# Nanobody mutations against bacterial translation initiation factor IF-1

Target, IF-1: MCWSDLGAPLLLRTRRHPPTLRPVSKDDHIEFDGVVIEVLTGGMFRVKIDDDHSVIAHLAGKMRKFRIKVVLGDRVKVAVSPYDPNRGRIIYRVR

Starting nanobody, numbered sequentially like the target: QVQLVETGGGLVQAGGSLRLSCAASGRTISTYWMAWFRQAPGTEREFVALITVRGRAHYADSVKGRFVISRDNDKNMAYLQMNSLKSEDTAIYYCGAVPVGKYPPPGEDSGEFYWGQGTQVTVSS

Co-folded model of the target and the binder:
């Protein structure tokens, strides 16, 4: 048998979440002002919220319901969960 | 990969203060958001505070005005100053770090927090 032990040290770790994580809710989000700097596929947007940080965001359901369009250069508010800080939800277009 | 070690936990009387420290190694934290989460027995891990790369702090409502998060990129450290402690603040406190970037590469699974092993804070009445 070529395998003597489980190769745990040779396995790549792909853990994406802490062992216990509270479900994301609106009460736990942080709102950021941001600027749309890239329109991505699948209805996604890259929104710059800091000089050194952008998030990948989708439009919130109410914005889609009212057919509010977001384009490159728009200023927006983005809701970001502290449990997943590189993803967000565009909740409001400032203009 | 970044490794995180929390220190500064202990037993403190209600109304007292503690300062938690989070030492990072392996990578500079200058491109990481730093955060503190906590977990009390029988509960889920909950958000406490987060500080952005630029130093903007955000807090859970339960700790606003009592806790202060900070970072020192030169020392590769993050801190949580906890004041006016209450018995409900009793928990294991975890330091977390998540890499952030101006244009993170597509398809990278880098949005997860890296976690320390935690430090116990116990607030007695």
């Amino acid at each position: 048998m070529c395998w003597s032990d489980l190769g745990a040290p040779l396995l790549l770790r792909t853990r994406r979440h802490p062992p216990t994580l509270r479900p994301v809710s609106k009460d736990d989000h942080i709102e950021f002002d941001g600027v749309v700097i890239e329109v991505l596929t699948g209805g996604m947007f890259r929104v710059k919220i800091d000089d050194d940080h952008s998030v990948i965001a989708h439009l919130a359901g109410k914005m889609r319901k009212f057919r509010i369009k977001v384009v490159l250069g728009d200023r927006v508010k983005v809701a970001v969960s502290p449990y997943d800080p590189n993803r967000g939800r565009i909740i409001y277009r400032v203009r | 990969q970044v490794q995180l070690v929390e220190t500064g936990g202990g037993l403190v009387q209600a109304g007292g203060s503690l300062r938690l420290s989070c030492a990072a190694s392996g990578r500079t934290i200058s491109t990481y958001w730093m955060a503190w989460f906590r977990q009390a027995p029988g509960t889920e891990r909950e958000f406490v505070a987060l500080i952005t790369v630029r130093g903007r702090a955000h807090y859970a409502d339960s700790v606003k005005g009592r806790f202060v998060i900070s970072r020192d990129n030169d020392k590769n450290m993050a801190y949580l100053q906890m004041n006016s402690l209450k018995s409900e603040d009793t928990a294991i406190y975890y330091c977390g770090a998540v890499p952030v970037g101006k244009y993170p590469p597509p398809g990278e699974d880098s949005g997860e927090f890296y976690w320390g092993q935690g430090t116990q804070v116990t607030v007695s009445s």

All structures and outcomes here are computed rather than measured, so every ranking is a prediction of binding drawn from a modeled interface.

## CDR2, CDR3 and the target's P82–N86 loop

Problem: Binder L50, in CDR2, rests against target P82. How does L50->M compare with the start?

Solution: It ranks about the same, and the start remains the running best. Methionine leans on target I30 instead, probably trading one hydrophobic contact for a similar one.

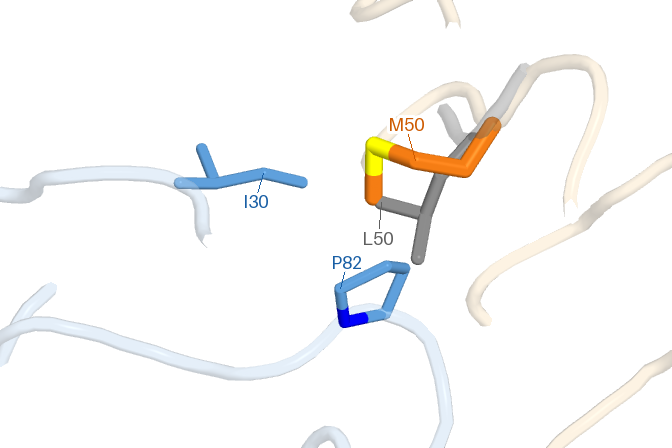
L50->M near target I30 and P82, with the old side chain gray, the new one orange and target residues blue. The close-ups each come from a single predicted structure, whose polar contacts are dashed; the description keeps to bonds found in a majority of the models.

Problem: Binder V98, in CDR3, touches target P85. What does V98->Y do?

Solution: The variant ranks better and becomes the running best. Tyrosine covers target P85 and N86 and hydrogen-bonds to target D84, while binder R56 meets target F32. A ring with a polar tip plausibly suits a loop that mixes proline with polar residues.

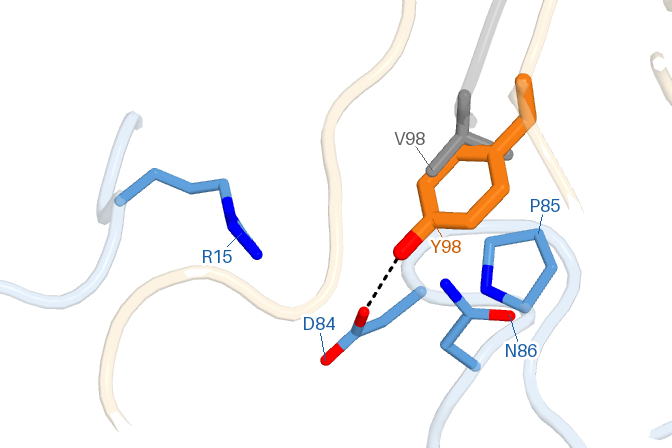
V98->Y with target R15, D84, P85 and N86.

Problem: Binder Y98 now contacts target D84, P85 and N86. What follows from Y98->A?

Solution: The ranking is essentially unchanged, and Y98 stays. Alanine keeps only target P85, but the binder shifts, bringing its V100 onto P85 and its G101 backbone to target N86. These contacts may compensate, so the ring is not the only way to serve this loop.

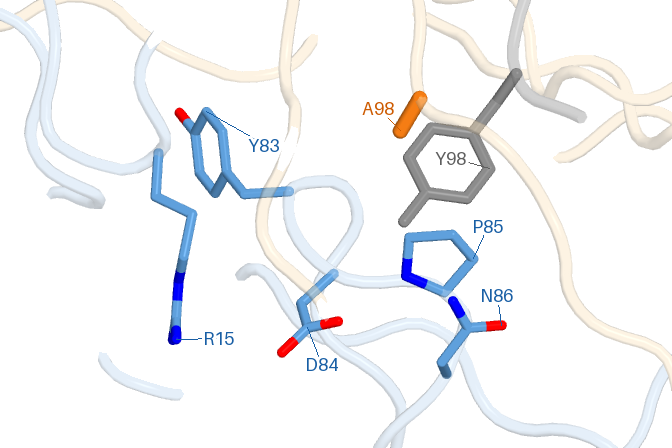
Y98->A with target R15, Y83, D84, P85 and N86.

Problem: In CDR2, binder R54 forms salt bridges with target D50 and D51, and binder H58 touches target I30. In CDR3, K102 bonds through its backbone to target D52 and S54, and P106 contacts target I56 and R87. How do R54->H, H58->Y, K102->H and P106->D fare together?

Solution: They rank level with the running best and are not kept. Binder H54 only grazes target D51, and binder H102 and D106 have no stable partners. In the shifted pose, binder Y58 spans target I30 and F32, and Y98 bonds to target N86 instead of D84. The contacts do not fully explain why the losses cost so little.

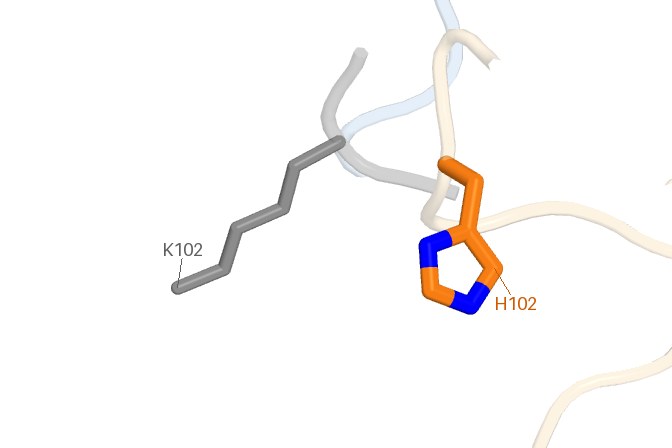
K102->H, with the old binder overlaid on the new pose and no target residue near enough to draw.

Problem: Binder R54 pairs with target D50 and D51, R56 touches target F32, P106 meets target I56 and R87, and F113 in CDR3 lies on target Y83 and P85. What about R54->P, R56->S, P106->E and F113->M?

Solution: Again the ranking holds, and the running best stands. The new residues make faint contact at most, while the binder moves and its framework F37 reaches target P82. The replaced side chains appear dispensable at this stage.

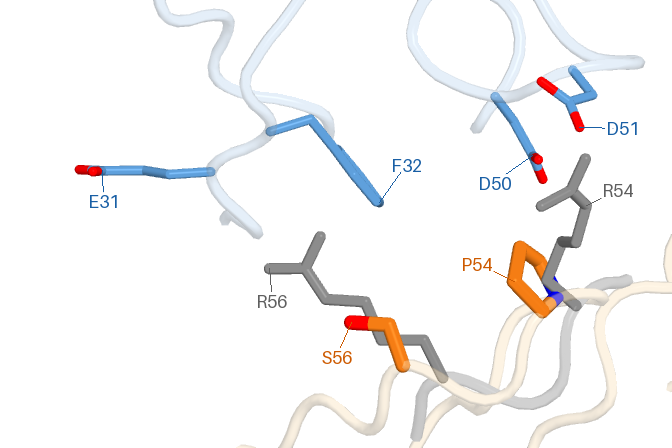
R54->P and R56->S with target E31, F32, D50 and D51.

## The CDR loops around the target's D50–S54 stretch

Problem: Binder G111, in CDR3, has no lasting contact with the target. How does G111->R rank?

Solution: It ranks better and joins Y98 in the running best. Arginine hydrogen-bonds to target H53, N86 and the S54 backbone. Its length and branched polar tip probably let it bridge strand and loop. The pose also adjusts, with binder Y98 exchanging its bond to target D84 for one to the target's N86 backbone.

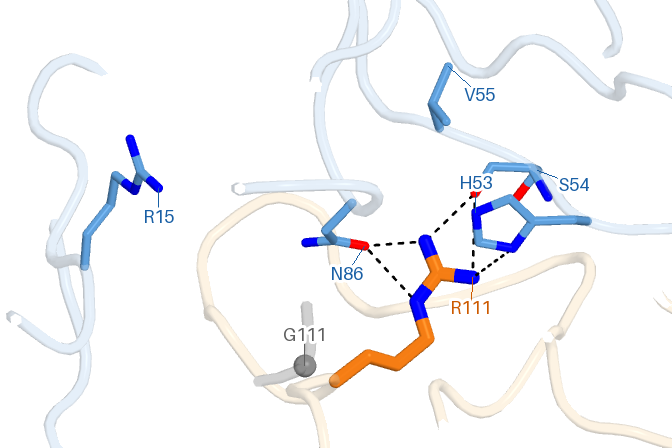
G111->R with target R15, H53, S54, V55 and N86.

Problem: Binder R56 now pairs with target D50, Y98 contacts target H53, P85 and N86, G101 in CDR3 bonds to target S54, and F113 touches target P85. What comes of R56->Y, Y98->P, G101->D and F113->Y?

Solution: No clear change results, so none is kept. The salt bridge goes, and binder D101 hardly reaches target S54. Proline still covers target H53 and P85, however, and binder Y113 adds contact with target L21 and a hydrogen bond to the target's P82 backbone. Gains and losses may cancel.

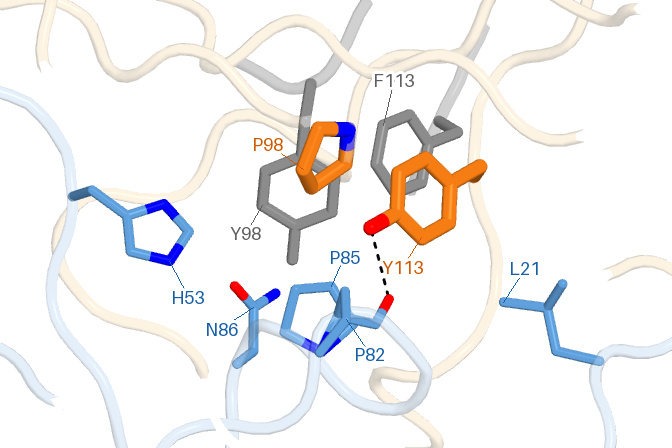
Y98->P and F113->Y with target L21, H53, P82, P85 and N86.

Problem: Binder V53 and R54, in CDR2, both hold target D51, H58 touches target I30, and Y98 lies across target H53 and P85. Where do V53->Y, R54->A, H58->L and Y98->N place the design?

Solution: It ranks far worse and is dropped. Binder Y53 turns to target D50 and H53, A54 loses contact, L58 stays on target I30, and N98 bonds to the target's Y83 backbone. The pose shifts, separating framework F47 from target Y83. Losing the hold on target D51 may contribute, but no single mutation can be blamed.

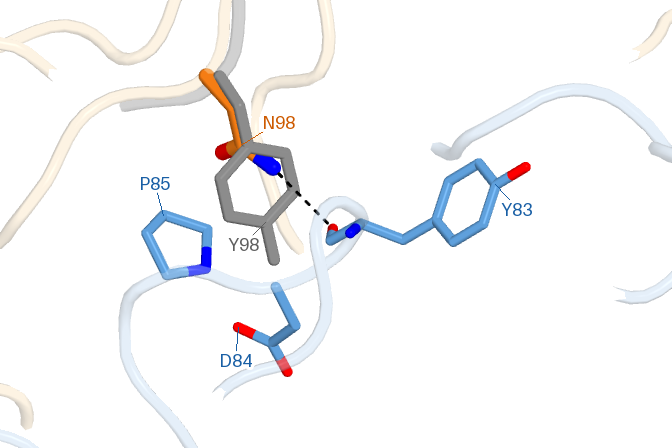
Y98->N with target Y83, D84 and P85, the old binder overlaid on the new pose.

Problem: Binder D109, in CDR3, forms a salt bridge with target R87. What is the effect of D109->H?

Solution: The variant ranks about the same, and D109 stays. Histidine finds no stable partner, which suggests that the bridge adds little, as is common for charge pairs exposed to water.

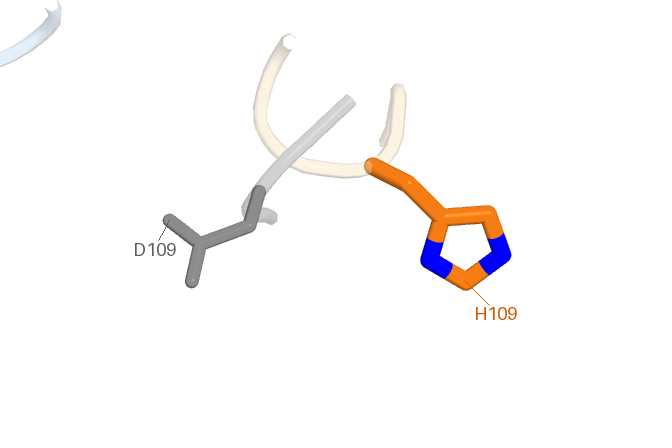
D109->H, with the old binder overlaid on the new pose and no target residue within drawing range.

Problem: Binder T52, in CDR2, hydrogen-bonds to target D51. Binder K102 sits near the like-charged target K48 and bonds through its backbone to target D52 and S54, while D109 pairs with target R87 and F113 touches target P85. How do T52->G, K102->H, D109->T and F113->L compare?

Solution: This set ranks worse and is discarded. Glycine loses target D51, histidine keeps only target K48, and threonine and leucine merely brush target R87 and P82. Since changes at 102, 109 and 113 are tolerated in earlier variants, the cause may be T52->G or the accumulated losses.

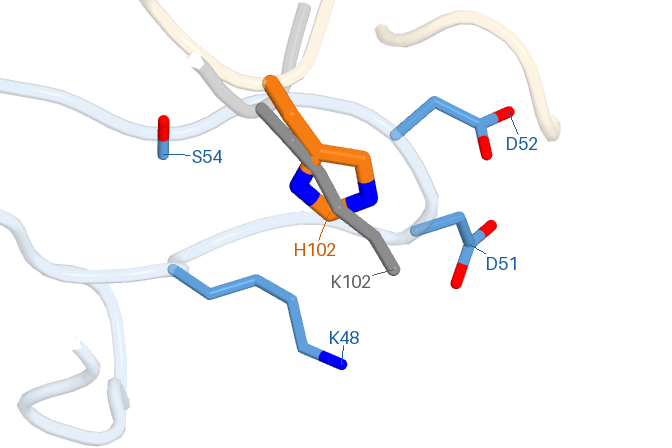
K102->H with target K48, D51, D52 and S54.

Problem: Binder L50 grazes target P82 and R56 pairs with target D50, while Y98 and R111 both contact target H53 and N86. What happens with L50->I, R56->F, Y98->D and R111->Y?

Solution: The variant ranks far worse and is not kept. No reliable binding pose emerges, so new contacts cannot be read. Replacing both Y98 and R111 may undo the link between the target's strand and loop, and an aspartate could be unwelcome near target D84.

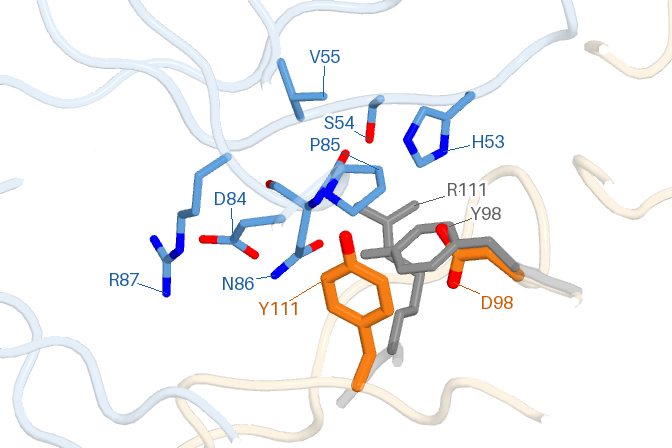
R111->Y and Y98->D overlaid on the earlier design's pose, with target H53, S54, V55, D84, P85, N86 and R87.

## CDR3 along the target's H53–I56 strand

Problem: Binder G101 pairs backbone to backbone with target S54. What does G101->H do?

Solution: It ranks far worse, so glycine stays. The pairing survives and a backbone bond to target N86 appears, but the binder moves: its W33 leaves target I49, and its Y98 loses the bond to the N86 backbone. The ring is probably too bulky for this close approach.

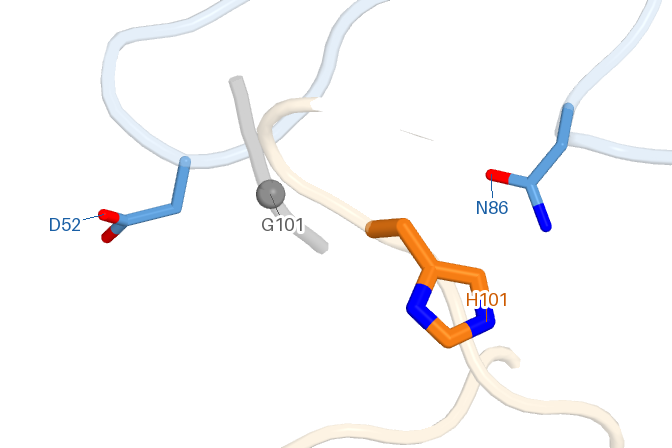
G101->H with target D52 and N86.

Problem: Binder V100, in CDR3, touches target H53. How does V100->I fare?

Solution: It ties with the running best, and valine is retained. Isoleucine reaches target D51 as well, while binder D109 loses its bridge to target R87. Extra hydrocarbon beside an aspartate presumably offers little.

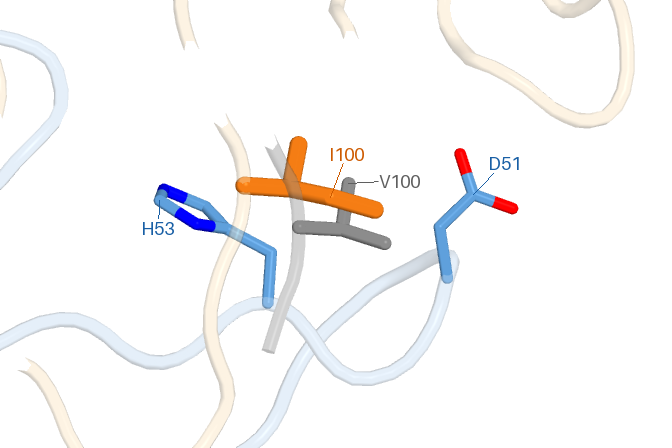
V100->I with target D51 and H53.

Problem: Binder G101 bonds to target S54, D109 to target R87, and R111 to target H53, S54 and N86, while F113 touches target P85. What is the result of G101->T, D109->N, R111->G and F113->Y?

Solution: The variant ranks better, and all four mutations enter the running best. Binder T101 keeps the pairing with target S54 and adds a backbone bond to target H53. Binder Y113 stays on target P85 and bonds to the target's P82 backbone. Binder N109 and G111 make no stable contact, but in the new pose binder P104 settles on target S54, V55 and I56. It may be taking over space that arginine vacates, although the credit cannot be divided among the mutations.

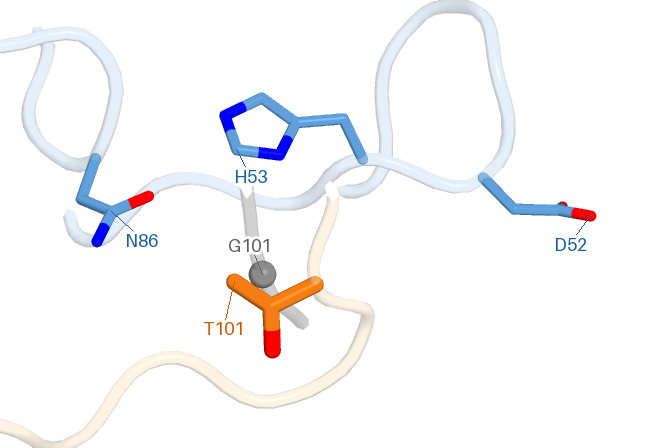
G101->T with target D52, H53 and N86.

## CDR1, CDR2 and CDR3 across the strand and loop

Problem: Binder L50 grazes target P82, R56 pairs with target D50, K102 contacts target D52 and S54, and the backbone of G107 in CDR3 bonds to target R87. How do L50->N, R56->I, K102->L and G107->N rank?

Solution: Together they rank worse and are left behind. Leucine preserves backbone bonding to target D52 and S54, but binder I56 and N107 lose their partners, and N50 only skims target I30. Binder W33 also leaves target I49. These scattered losses probably add up.

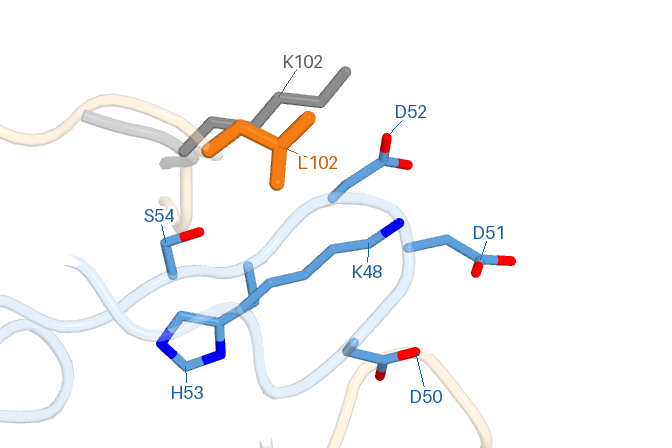
K102->L with target K48, D50, D51, D52, H53 and S54, the old binder overlaid on the new pose.

Problem: Binder W33, in CDR1, lies against target F32, I49, H53 and P85 and hydrogen-bonds to target D51. What follows from W33->S?

Solution: The design ranks far worse, and tryptophan stays. Serine makes no lasting contact, the pose shifts, and binder T101 loses its bond to target H53. The broad indole ring likely anchors the interface by filling a largely hydrophobic patch that serine cannot span.

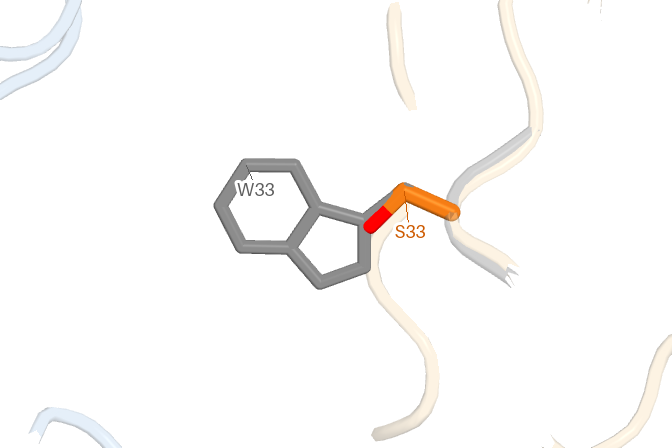
W33->S, with the old binder overlaid on the new pose and no target residue close enough to show.

Problem: Binder T101 bonds through its backbone to target H53 and S54. What about T101->L?

Solution: Leucine ranks worse and is not adopted. The pairing with target S54 remains, but the H53 bond goes and binder P104 slips off target V55. As with histidine, a larger side chain seems to disturb the fit along the strand.

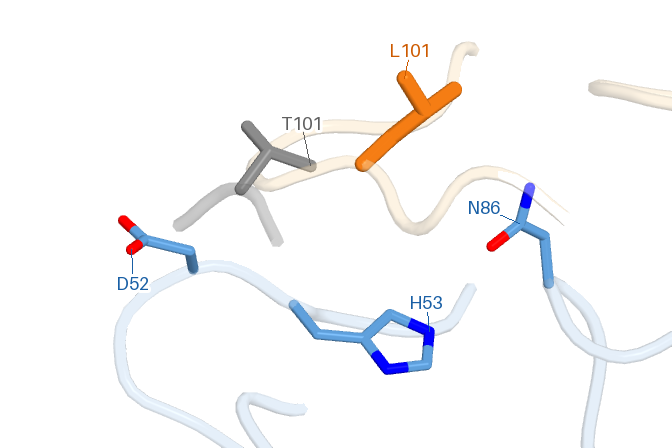
T101->L with target D52, H53 and N86.

Problem: Binder S110, in CDR3, only brushes target D84. How does S110->P compare?

Solution: The ranking barely moves, and serine stays. Proline grazes target N86. As the pose shifts, binder T101 rearranges its bonding to target S54, K102 loses its bond there, and Y98 gains contact with target H53. These exchanges apparently balance.

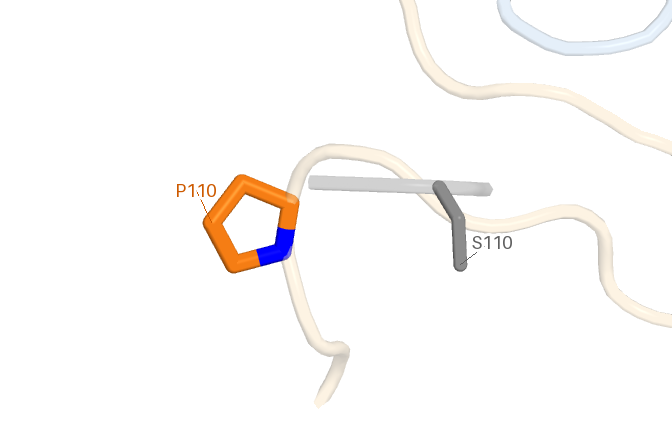
S110->P, with the old binder overlaid on the new pose and no target residue near enough to draw.

Problem: Binder G111 once more lacks a stable partner. What does G111->K do?

Solution: It ranks about the same and is not carried forward. Lysine only just reaches target N86 and does not reproduce arginine's hydrogen bonds. Positive charge alone seems insufficient, though the surrounding loop has also changed.

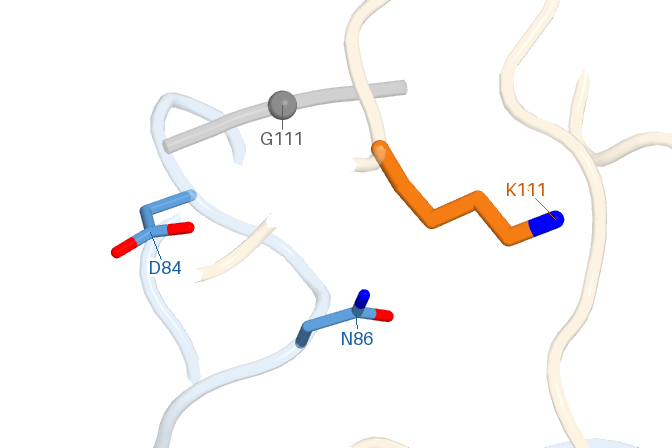
G111->K with target D84 and N86.

## What the target wants from a binder

The overall best carries V98->Y, G101->T, D109->N and F113->Y. It ranks far better than the start, with a confidently predicted interface.

Final nanobody: QVQLVETGGGLVQAGGSLRLSCAASGRTISTYWMAWFRQAPGTEREFVALITVRGRAHYADSVKGRFVISRDNDKNMAYLQMNSLKSEDTAIYYCGAYPVTKYPPPGENSGEYYWGQGTQVTVSS

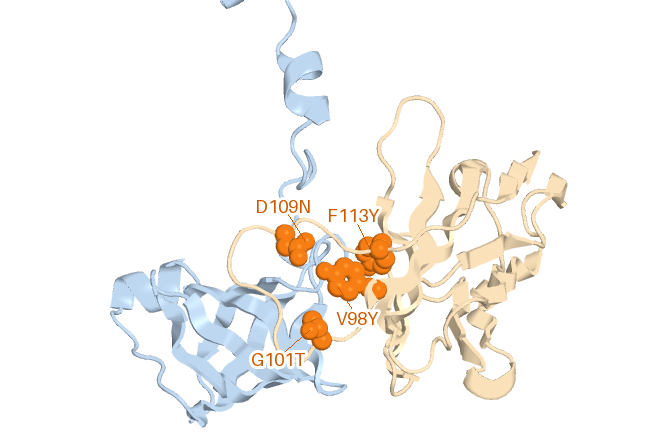
The whole final complex, with the target pale blue, the binder pale orange and side chains that differ from the start as orange spheres.

The predictions favor a large aromatic residue at binder position 33, where tryptophan spans target F32, I49, H53 and P85. They also favor CDR3 lying close along the target's D52–I56 stretch, with backbone bonds from binder 101 and 102 and packing from P104. Position 101 suits a compact residue such as threonine or glycine.

At the target's P82–N86 loop, the favored design places tyrosines at binder 98 and 113, combining ring contact on P85 with hydrogen bonds, while framework F37 and F47 meet target Y83. Alanine is tolerated at 98, and the benefit of Y113 is never isolated.

Binder R54 and R56 complement target D51 and D50, but some variants lose these salt bridges without ranking worse, and the bridge from binder 109 appears optional. Arginine at 111 helps in one setting, yet the best design does without it.

The predictions argue most clearly against shrinking binder W33 to serine or placing histidine or leucine at 101. Asparagine or aspartate at 98 and glycine at 52 also warrant caution, though they appear only alongside other mutations.